# Side-chain swaps in a minibinder against a Ruminococcus transcriptional repressor

Target, a transcriptional repressor from Ruminococcus: MIINTNRIFRRIIMRYSKQRELVLKTVLENKIHPNAEFVYNTLKEEYPDLSLGTVYRNLNSLVKNDMLRKISIPNGSDCFDGTLAEHQHLVCTQCGKVIDICIPELEKVSNNVLIKTGFTINSSSLAFEGICKECNK

Starting binder: SEDEELREAFLRELERQGVPVSPKKAEDVILGFMENFKDILGREPTLEDKVALYKVALEYLKSQ

A model of the two together, with the target as the first chain:
Amino acid sequence: MIINTNRIFRRIIMRYSKQRELVLKTVLENKIHPNAEFVYNTLKEEYPDLSLGTVYRNLNSLVKNDMLRKISIPNGSDCFDGTLAEHQHLVCTQCGKVIDICIPELEKVSNNVLIKTGFTINSSSLAFEGICKECNK
Amino acid sequence: SEDEELREAFLRELERQGVPVSPKKAEDVILGFMENFKDILGREPTLEDKVALYKVALEYLKSQ
């Protein structure tokens, strides 16, 4: 380890580990599918040195490492989901609300694909875009 | 490029030492350390700085 820069590199390491932990914890504790701006605003009062760019980088890194899922929002900022179990999303195109749903009938679709083609599905991604109950008055 | 050579050397060293880390995670760590370097020191890392950051990232990943 480089002796002359040891103090600086300890700060770099500690900041990286803390920032990643804080960002992950914030998503896991706020099951509203937060976007990067929500995570930033939640953390910035206690952690004023945390930039929006750093929050974005950590969120995308957590997705890349399979610790979070990213939900694409039409005409809006992407949202993040800490629920890794297989499920689907309903995205309201009017208010941007994201609702978790499990559709067991999708197993039948996967089985039909196997029967018709011999192809085994190992994973899939499905989101529905529409108008939520509150917007559909 | 020198940056790509450093990255490849870093990944080879992780494999040689048997560190159980994916290339995706290893890359995330080094990019995060470089960003924190920029924020803390207020400048871009030089090649010498990057070599030191890769060494620190290796030790960090070994301790995980």
């Amino acid at each position: 380890m480089i002796i002359n820069t040891n103090r600086i590199f300890r700060r770099i390491i500690m900041r990286y580990s803390k920032q990643r932990e804080l960002v992950l914890k914030t998503v896991l504790e706020n099951k509203i599918h937060p976007n990067a701006e929500f995570v930033y605003n939640t953390l910035k009062e206690e952690y004023p040195d945390l930039s929006l760019g750093t929050v974005y980088r950590n969120l995308n890194s957590l997705v890349k490492n399979d610790m979070l899922r990213k939900i694409s929002i039409p005409n809006g900022s992407d949202c993040f989901d800490g629920t890794l179990a297989e499920h689907q999303h309903l995205v309201c195109t009017q208010c941007g609300k994201v609702i978790d749903i499990c559709i067991p009938e999708l197993e039948k679709v996967s089985n039909n694909v196997l029967i018709k083609t011999g192809f085994t599905i190992n994973s899939s991604s499905l989101a529905f875009e529409g108008i939520c109950k509150e917007c559909n008055k | 490029s020198e940056d790509e050579e450093l990255r490849e050397a870093f990944l080879r060293e992780l494999e040689r030492q048997g560190v159980p880390v994916s290339p995706k995670k290893a890359e995330d760590v080094i990019l995060g350390f470089m960003e924190n370097f920029k924020d803390i020191l207020g400048r871009e890392p030089t090649l010498e700085d990057k070599v030191a950051l890769y060494k620190v990232a290796l030790e960090y990943l070994k301790s995980q």

All structures and outcomes here were computed, not measured by experiment.

## Lys24Ala/Leu53Met/Glu59Ile

The mutant Lys24Ala/Leu53Met/Glu59Ile was predicted to be affinity-reducing, so the starting binder remained the reference, the design to beat. Binder Lys24 had rested against target Lys64 and binder Leu53 against target Phe9, while binder Glu59 had no steady partner. The mutant could not be placed reliably, leaving the cause open.

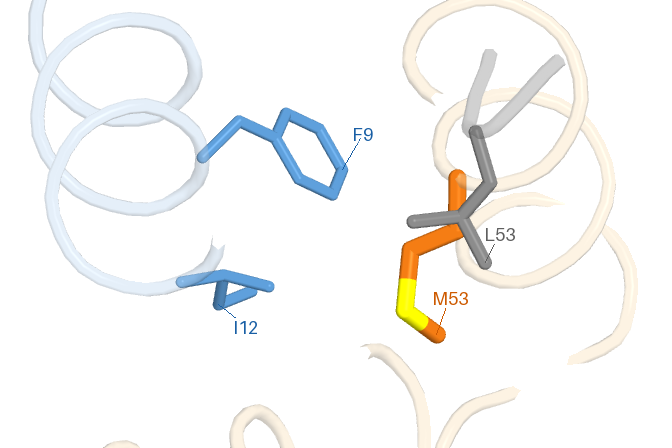
Leu53Met beside target Phe9 and Ile12, with the old side chain gray, the new one orange and target residues blue. Only one of the repeated predictions is pictured each time, with dashes for its possible hydrogen bonds; a bond that most other predictions lack is treated as absent in the text.

## Leu31Ile/Glu35Arg

Following Leu31Ile/Glu35Arg, the modelled complex showed impaired binding. Binder Glu35 had lain against target Arg57, which binder Leu31 only grazed. No dependable pose emerged, but repulsion between the arginines may have contributed.

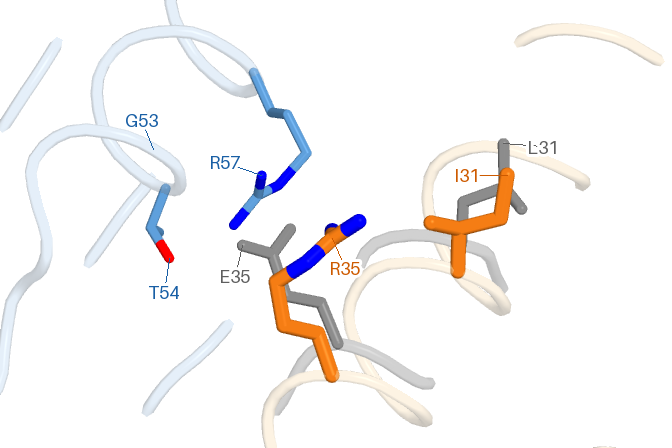
Leu31Ile/Glu35Arg near target Gly53, Thr54 and Arg57.

## Gly32Pro/Tyr60Phe

Under Gly32Pro/Tyr60Phe, predicted affinity moved downward, and the pose became uncertain. Phenylalanine lacks the hydroxyl through which binder Tyr60 had hydrogen-bonded to target Ser17, and proline may have distorted the binder's second helix.

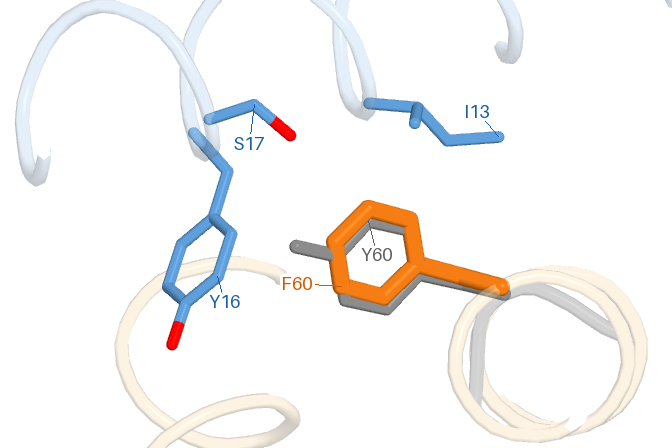
Tyr60Phe, laid onto the earlier pose, with target Ile13, Tyr16 and Ser17.

## Lys24Phe/Asp28Tyr/Gly32Asp

Introduced into the reference, Lys24Phe/Asp28Tyr/Gly32Asp produced a gain in predicted binding, and this mutant became the reference. The binder shifted, its position 24 leaving target Lys64 to lie against target Glu21, Leu24, Lys25 and Leu28.

Binder Asp28 had hydrogen-bonded to target Tyr16 and Ser61 and formed a salt bridge with target Arg20. Its replacement tyrosine packed against target Tyr16, Arg20 and Glu21, hydrogen-bonding to Arg20 and the backbone of Ser17 and Glu21. Binder Asp32, where glycine had hardly touched, took over the salt bridge and also bonded to the target's Ser17 backbone. Moving the acid one helical turn plausibly preserved charge pairing while the rings buried more surface, though no swap was tested alone.

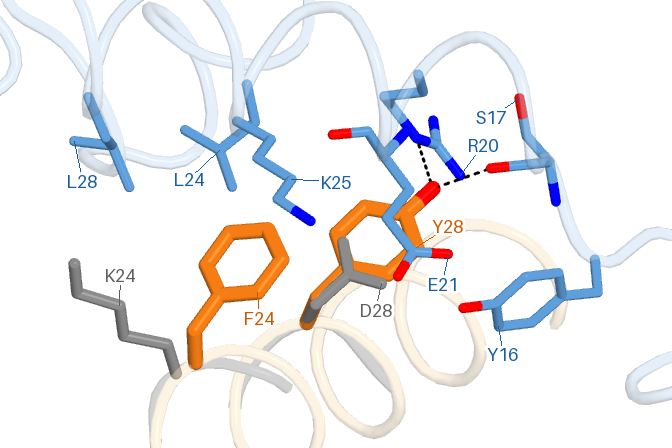
Lys24Phe/Asp28Tyr with target Tyr16, Arg20, Glu21 and Leu24, the old binder laid onto the new pose.

## Asp32Val/Val56Met

The prediction classed Asp32Val/Val56Met as strongly affinity-reducing, with no trustworthy pose. Valine cannot reproduce binder Asp32's bonds to target Arg20 and Ser17. That is a likely cause, although methionine could also have disturbed packing against target Phe9 and Ile13.

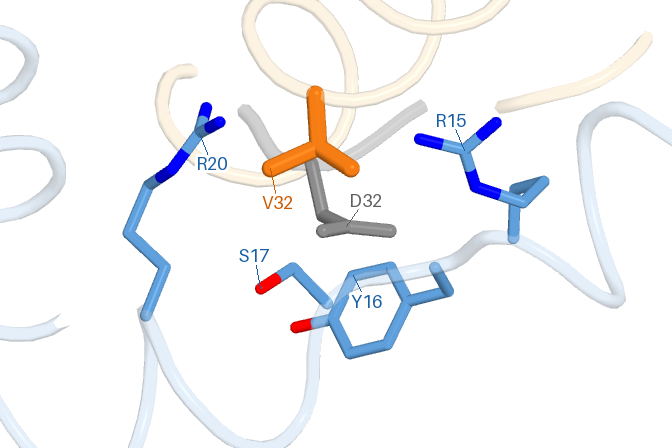
Asp32Val beside target Tyr16, Ser17 and Arg20.

## Tyr28Lys/Asp39Lys/Val56Ile

After Tyr28Lys/Asp39Lys/Val56Ile, computed binding was severely impaired, and the binder's placement was unresolved. Binder Tyr28 had engaged target Arg20, and binder Asp39 had formed a salt bridge with target Arg15. Lysines probably suited these positive neighbours poorly.

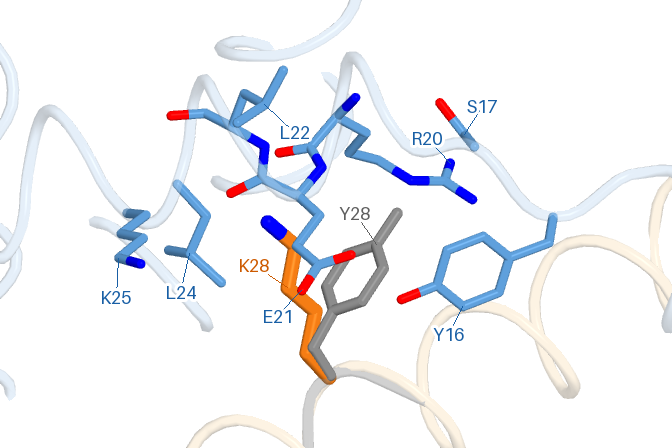
Tyr28Lys, laid onto the earlier pose, near target Tyr16, Arg20 and Glu21.

## Phe24Pro/Phe33Val/Ala52Gly

With Phe24Pro/Phe33Val/Ala52Gly, expected affinity fell steeply. Binder Phe24 had covered the patch around target Leu24, binder Phe33 had met target Ile12 and Ile13, and binder Ala52 had touched target Phe9. No reliable structure resulted, but every swap removed nonpolar surface, and proline and glycine tend to destabilize helices.

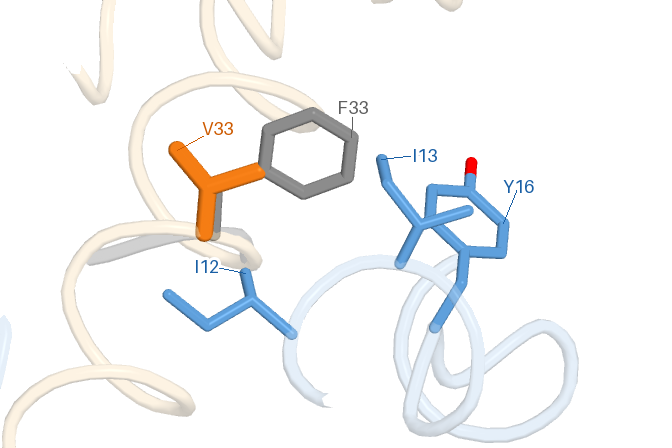
Phe33Val facing target Ile12, Ile13 and Tyr16.

## Tyr28Phe/Asp32Tyr

Placed in the reference, Tyr28Phe/Asp32Tyr produced a large predicted loss in binding and no credible pose. The binder lost the hydroxyl and carboxylate that had engaged target Ser17 and Arg20, suggesting that aromatic bulk could not replace those polar bonds.

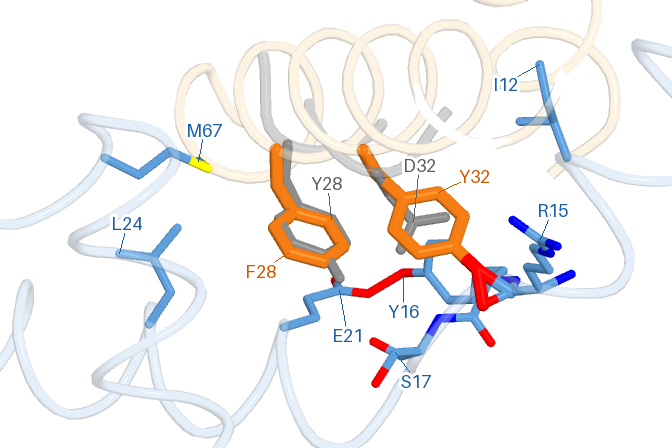
Tyr28Phe/Asp32Tyr near target Tyr16, Ser17 and Glu21.

## Lys25Ser/Tyr28Glu/Asp32Gly

The mutant Lys25Ser/Tyr28Glu/Asp32Gly was computed to be affinity-reducing. The binder lost its salt bridges from Lys25 to target Glu21 and from Asp32 to target Arg20. It shifted so that its Glu28 and Glu35 paired with target Arg57, while its Phe24 left target Leu28. The new pairings apparently did not compensate.

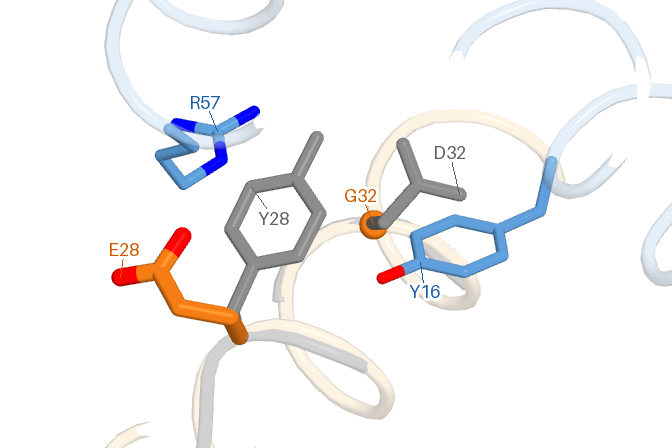
Tyr28Glu/Asp32Gly with target Tyr16 and Arg57, the old binder laid onto the new pose.

## Tyr28Glu/Val56Met

Following Tyr28Glu/Val56Met, the complex showed much weaker predicted binding and no settled arrangement. Glutamate removed binder Tyr28's ring and may have been repelled by target Glu21, though the methionine's share remained unknown.

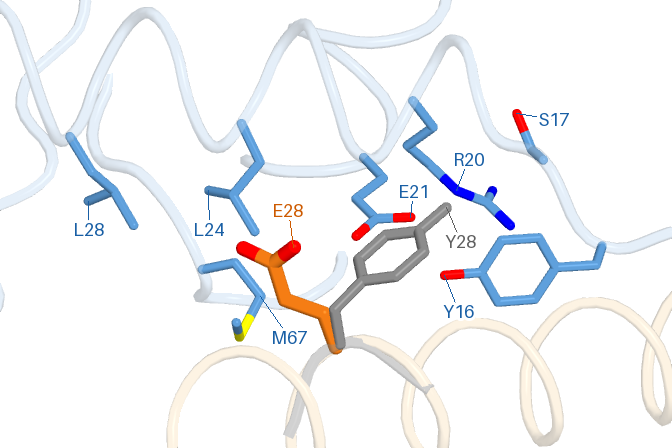
Tyr28Glu, laid onto the earlier pose, beside target Tyr16, Arg20 and Glu21.

## Tyr28Asn/Asp39Arg

Under Tyr28Asn/Asp39Arg, modelled affinity dropped sharply. The pose was too uncertain to read, but asparagine was probably too short to replace tyrosine, and arginine put a positive charge where an acid had paired with target Arg15.

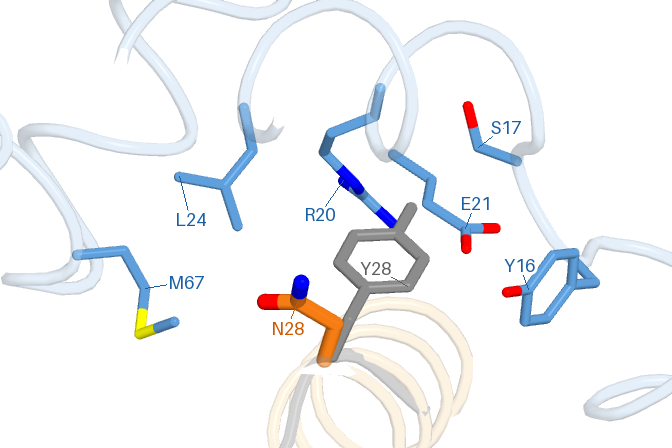
Tyr28Asn, laid onto the earlier pose, near target Ser17, Arg20 and Glu21.

## Glu35Ile/Ile40Val

Added to the reference, Glu35Ile/Ile40Val produced a large gain in predicted binding, and both swaps were carried forward. Binder Glu35 had touched target Asn65; isoleucine kept that contact and also reached target Arg20. Binder Val40 retained target Arg11 but gave up Ile12 and Arg15. New hydrogen bonds joined binder Asn36 to target Arg20 and binder Lys38 to target Asn65. The helix may have seated more snugly, but neither swap could be credited alone.

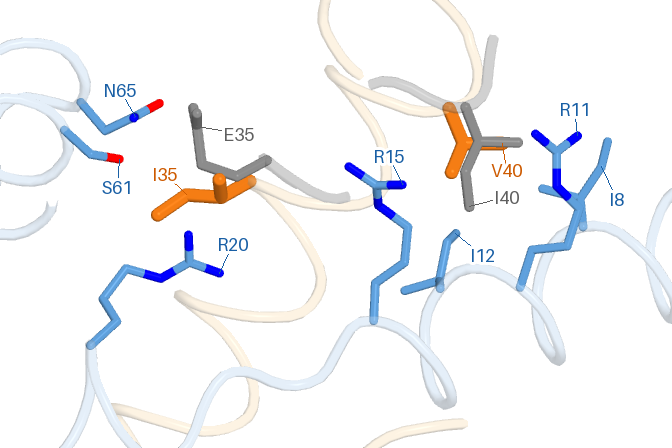
Glu35Ile/Ile40Val with target Arg11, Ile12, Arg15, Arg20 and Asn65.

## Asp39Leu/Leu53Phe

Against this new reference, Asp39Leu/Leu53Phe was predicted to be strongly affinity-reducing. Binder Leu39 merely brushed target Arg15, ending the salt bridge, and binder position 53 exchanged target Phe9 and Ile12 for Ile13. Binder Asn36 also lost its hydrogen bond to the target's Ile12 backbone. Packing gained elsewhere seemingly could not offset these losses.

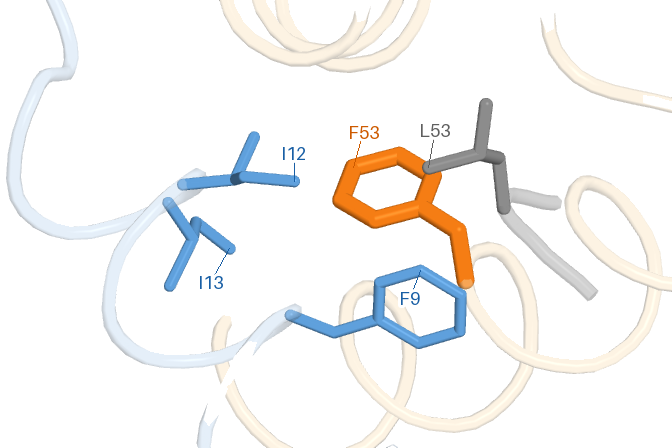
Leu53Phe beside target Phe9, Ile12 and Ile13.

## Phe24Trp/Leu41Tyr

After Phe24Trp/Leu41Tyr, computed binding was essentially unchanged, and the reference stayed. Binder Trp24 covered the same patch as phenylalanine, and binder Tyr41 still touched target Ile8. Elsewhere, added packing may have balanced lost hydrogen bonds.

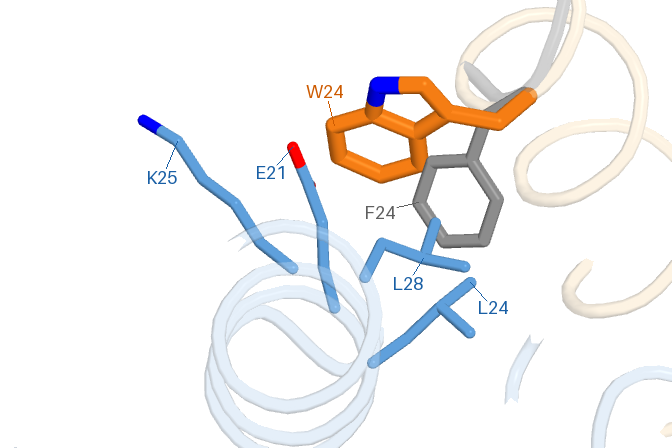
Phe24Trp with target Glu21, Leu24, Lys25 and Leu28, the old binder laid onto the new pose.

## Asn36Glu/Val56Phe

With Asn36Glu/Val56Phe, predicted affinity declined. Binder Glu36 formed salt bridges with target Arg15 and Arg20 but lost asparagine's hydrogen bonds to the target backbone at Ile12 and Arg15. Binder Phe56 kept target Phe9 while trading Ile13 for Thr5. The backbone bonds may have been worth more than the added charge pairing.

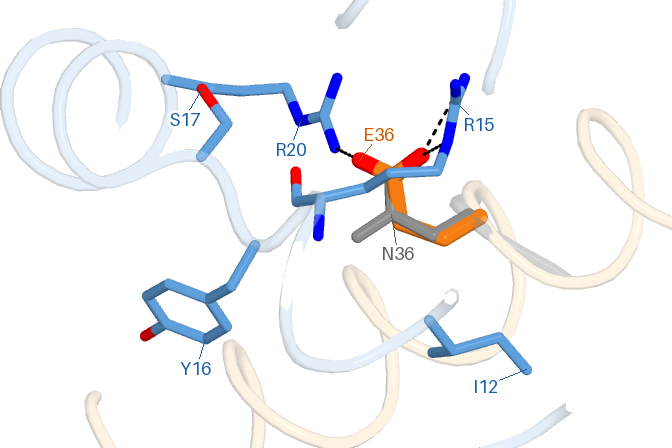
Asn36Glu among target Ile12, Arg15 and Arg20.

## Asn36Ile/Val40Ile/Val56Met

Introduced into the reference, Asn36Ile/Val40Ile/Val56Met caused a large loss in modelled binding. Binder Ile36 still lay against target Ile12 and Arg15, but its side chain could not hydrogen-bond, and binder Tyr28 lost its bond to target Arg20. Binder Ile40 and Met56 both added contacts, so missing polar bonds seemed a likelier explanation than missing packing.

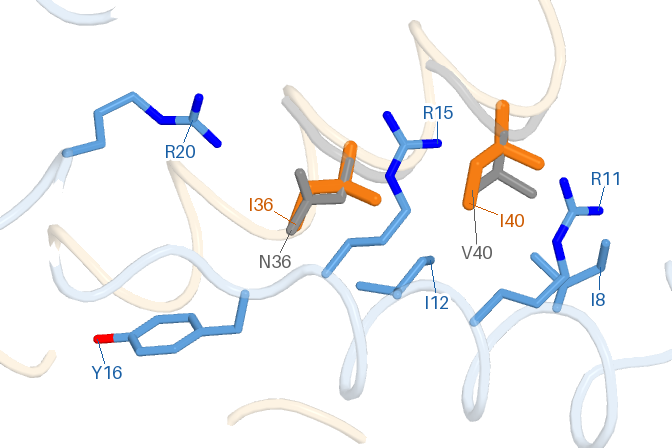
Asn36Ile/Val40Ile near target Arg11, Ile12, Arg15 and Arg20.

## Tyr28Asn/Phe33Leu/Val56Ile

The calculation classed Tyr28Asn/Phe33Leu/Val56Ile as strongly affinity-reducing and found no dependable pose. The binder lost rings that had faced target Tyr16 and Arg20 from position 28, and target Ile12 and Ile13 from position 33, plausibly loosening both patches.

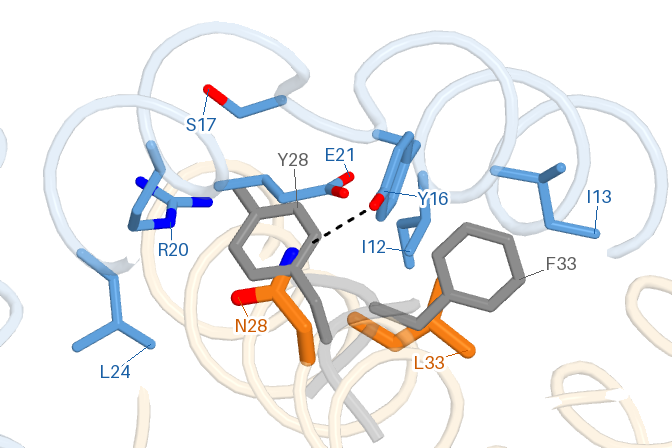
Tyr28Asn/Phe33Leu with target Ile12, Ile13, Tyr16 and Arg20.

## Leu31Val/Phe33Tyr/Ile35Leu

Following Leu31Val/Phe33Tyr/Ile35Leu, the complex showed impaired predicted binding. Each swapped residue kept its partners, so direct contacts did not explain the result. Elsewhere, binder Lys25, Val29 and Tyr60 lost packing against target Glu21, Tyr16 and Ile13, respectively, hinting at a poorer overall fit.

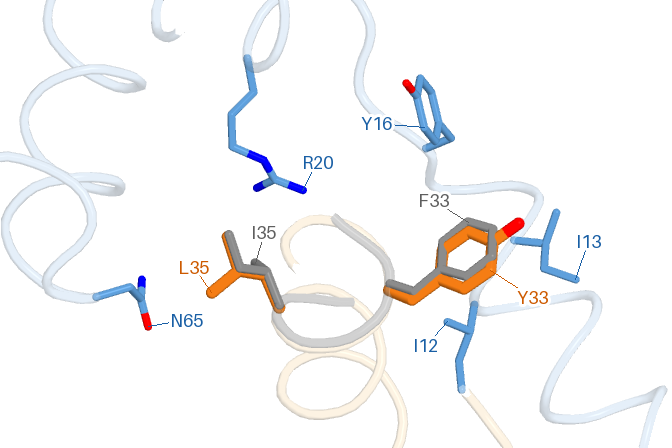
Phe33Tyr/Ile35Leu beside target Ile12, Ile13, Arg20 and Asn65.

## What this target wants from a binder

The best design carried Lys24Phe/Asp28Tyr/Gly32Asp/Glu35Ile/Ile40Val and was predicted to bind far better than the starting binder.

Final sequence: SEDEELREAFLRELERQGVPVSPFKAEYVILDFMINFKDVLGREPTLEDKVALYKVALEYLKSQ

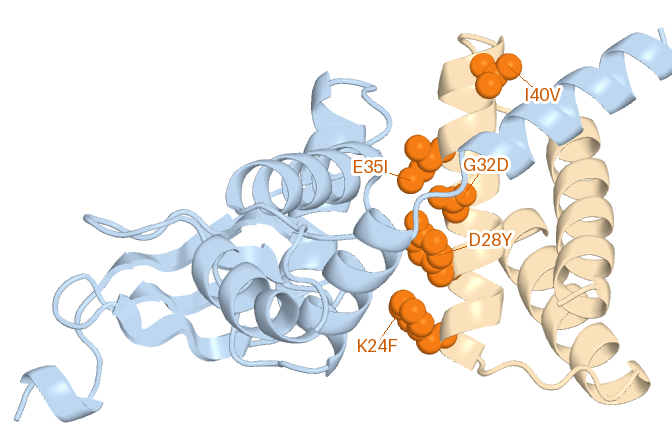
The final complex, with the target pale blue, the binder pale orange and side chains that differ from the start as orange spheres.

The predictions favored a polar centre on the binder's second helix. Its Tyr28, Asp32 and Asn36 bonded to the target's backbone and Arg20, while its Asp39 paired with target Arg15.

Around that centre, they favored nonpolar packing. This meant an aromatic ring at binder position 24 near target Leu24 and Leu28, and binder Ile35 against target Arg20 and Asn65, accompanied by a compact binder Val40. Binder Phe33, Ala52, Leu53 and Val56 covered the target's Phe9, Ile12 and Ile13 patch.

The predictions disfavored mutants that replaced the central polar residues, put positive charges near target arginines, introduced helical prolines or enlarged binder Val56. Because swaps always came in groups, these preferences for individual positions remain inferences.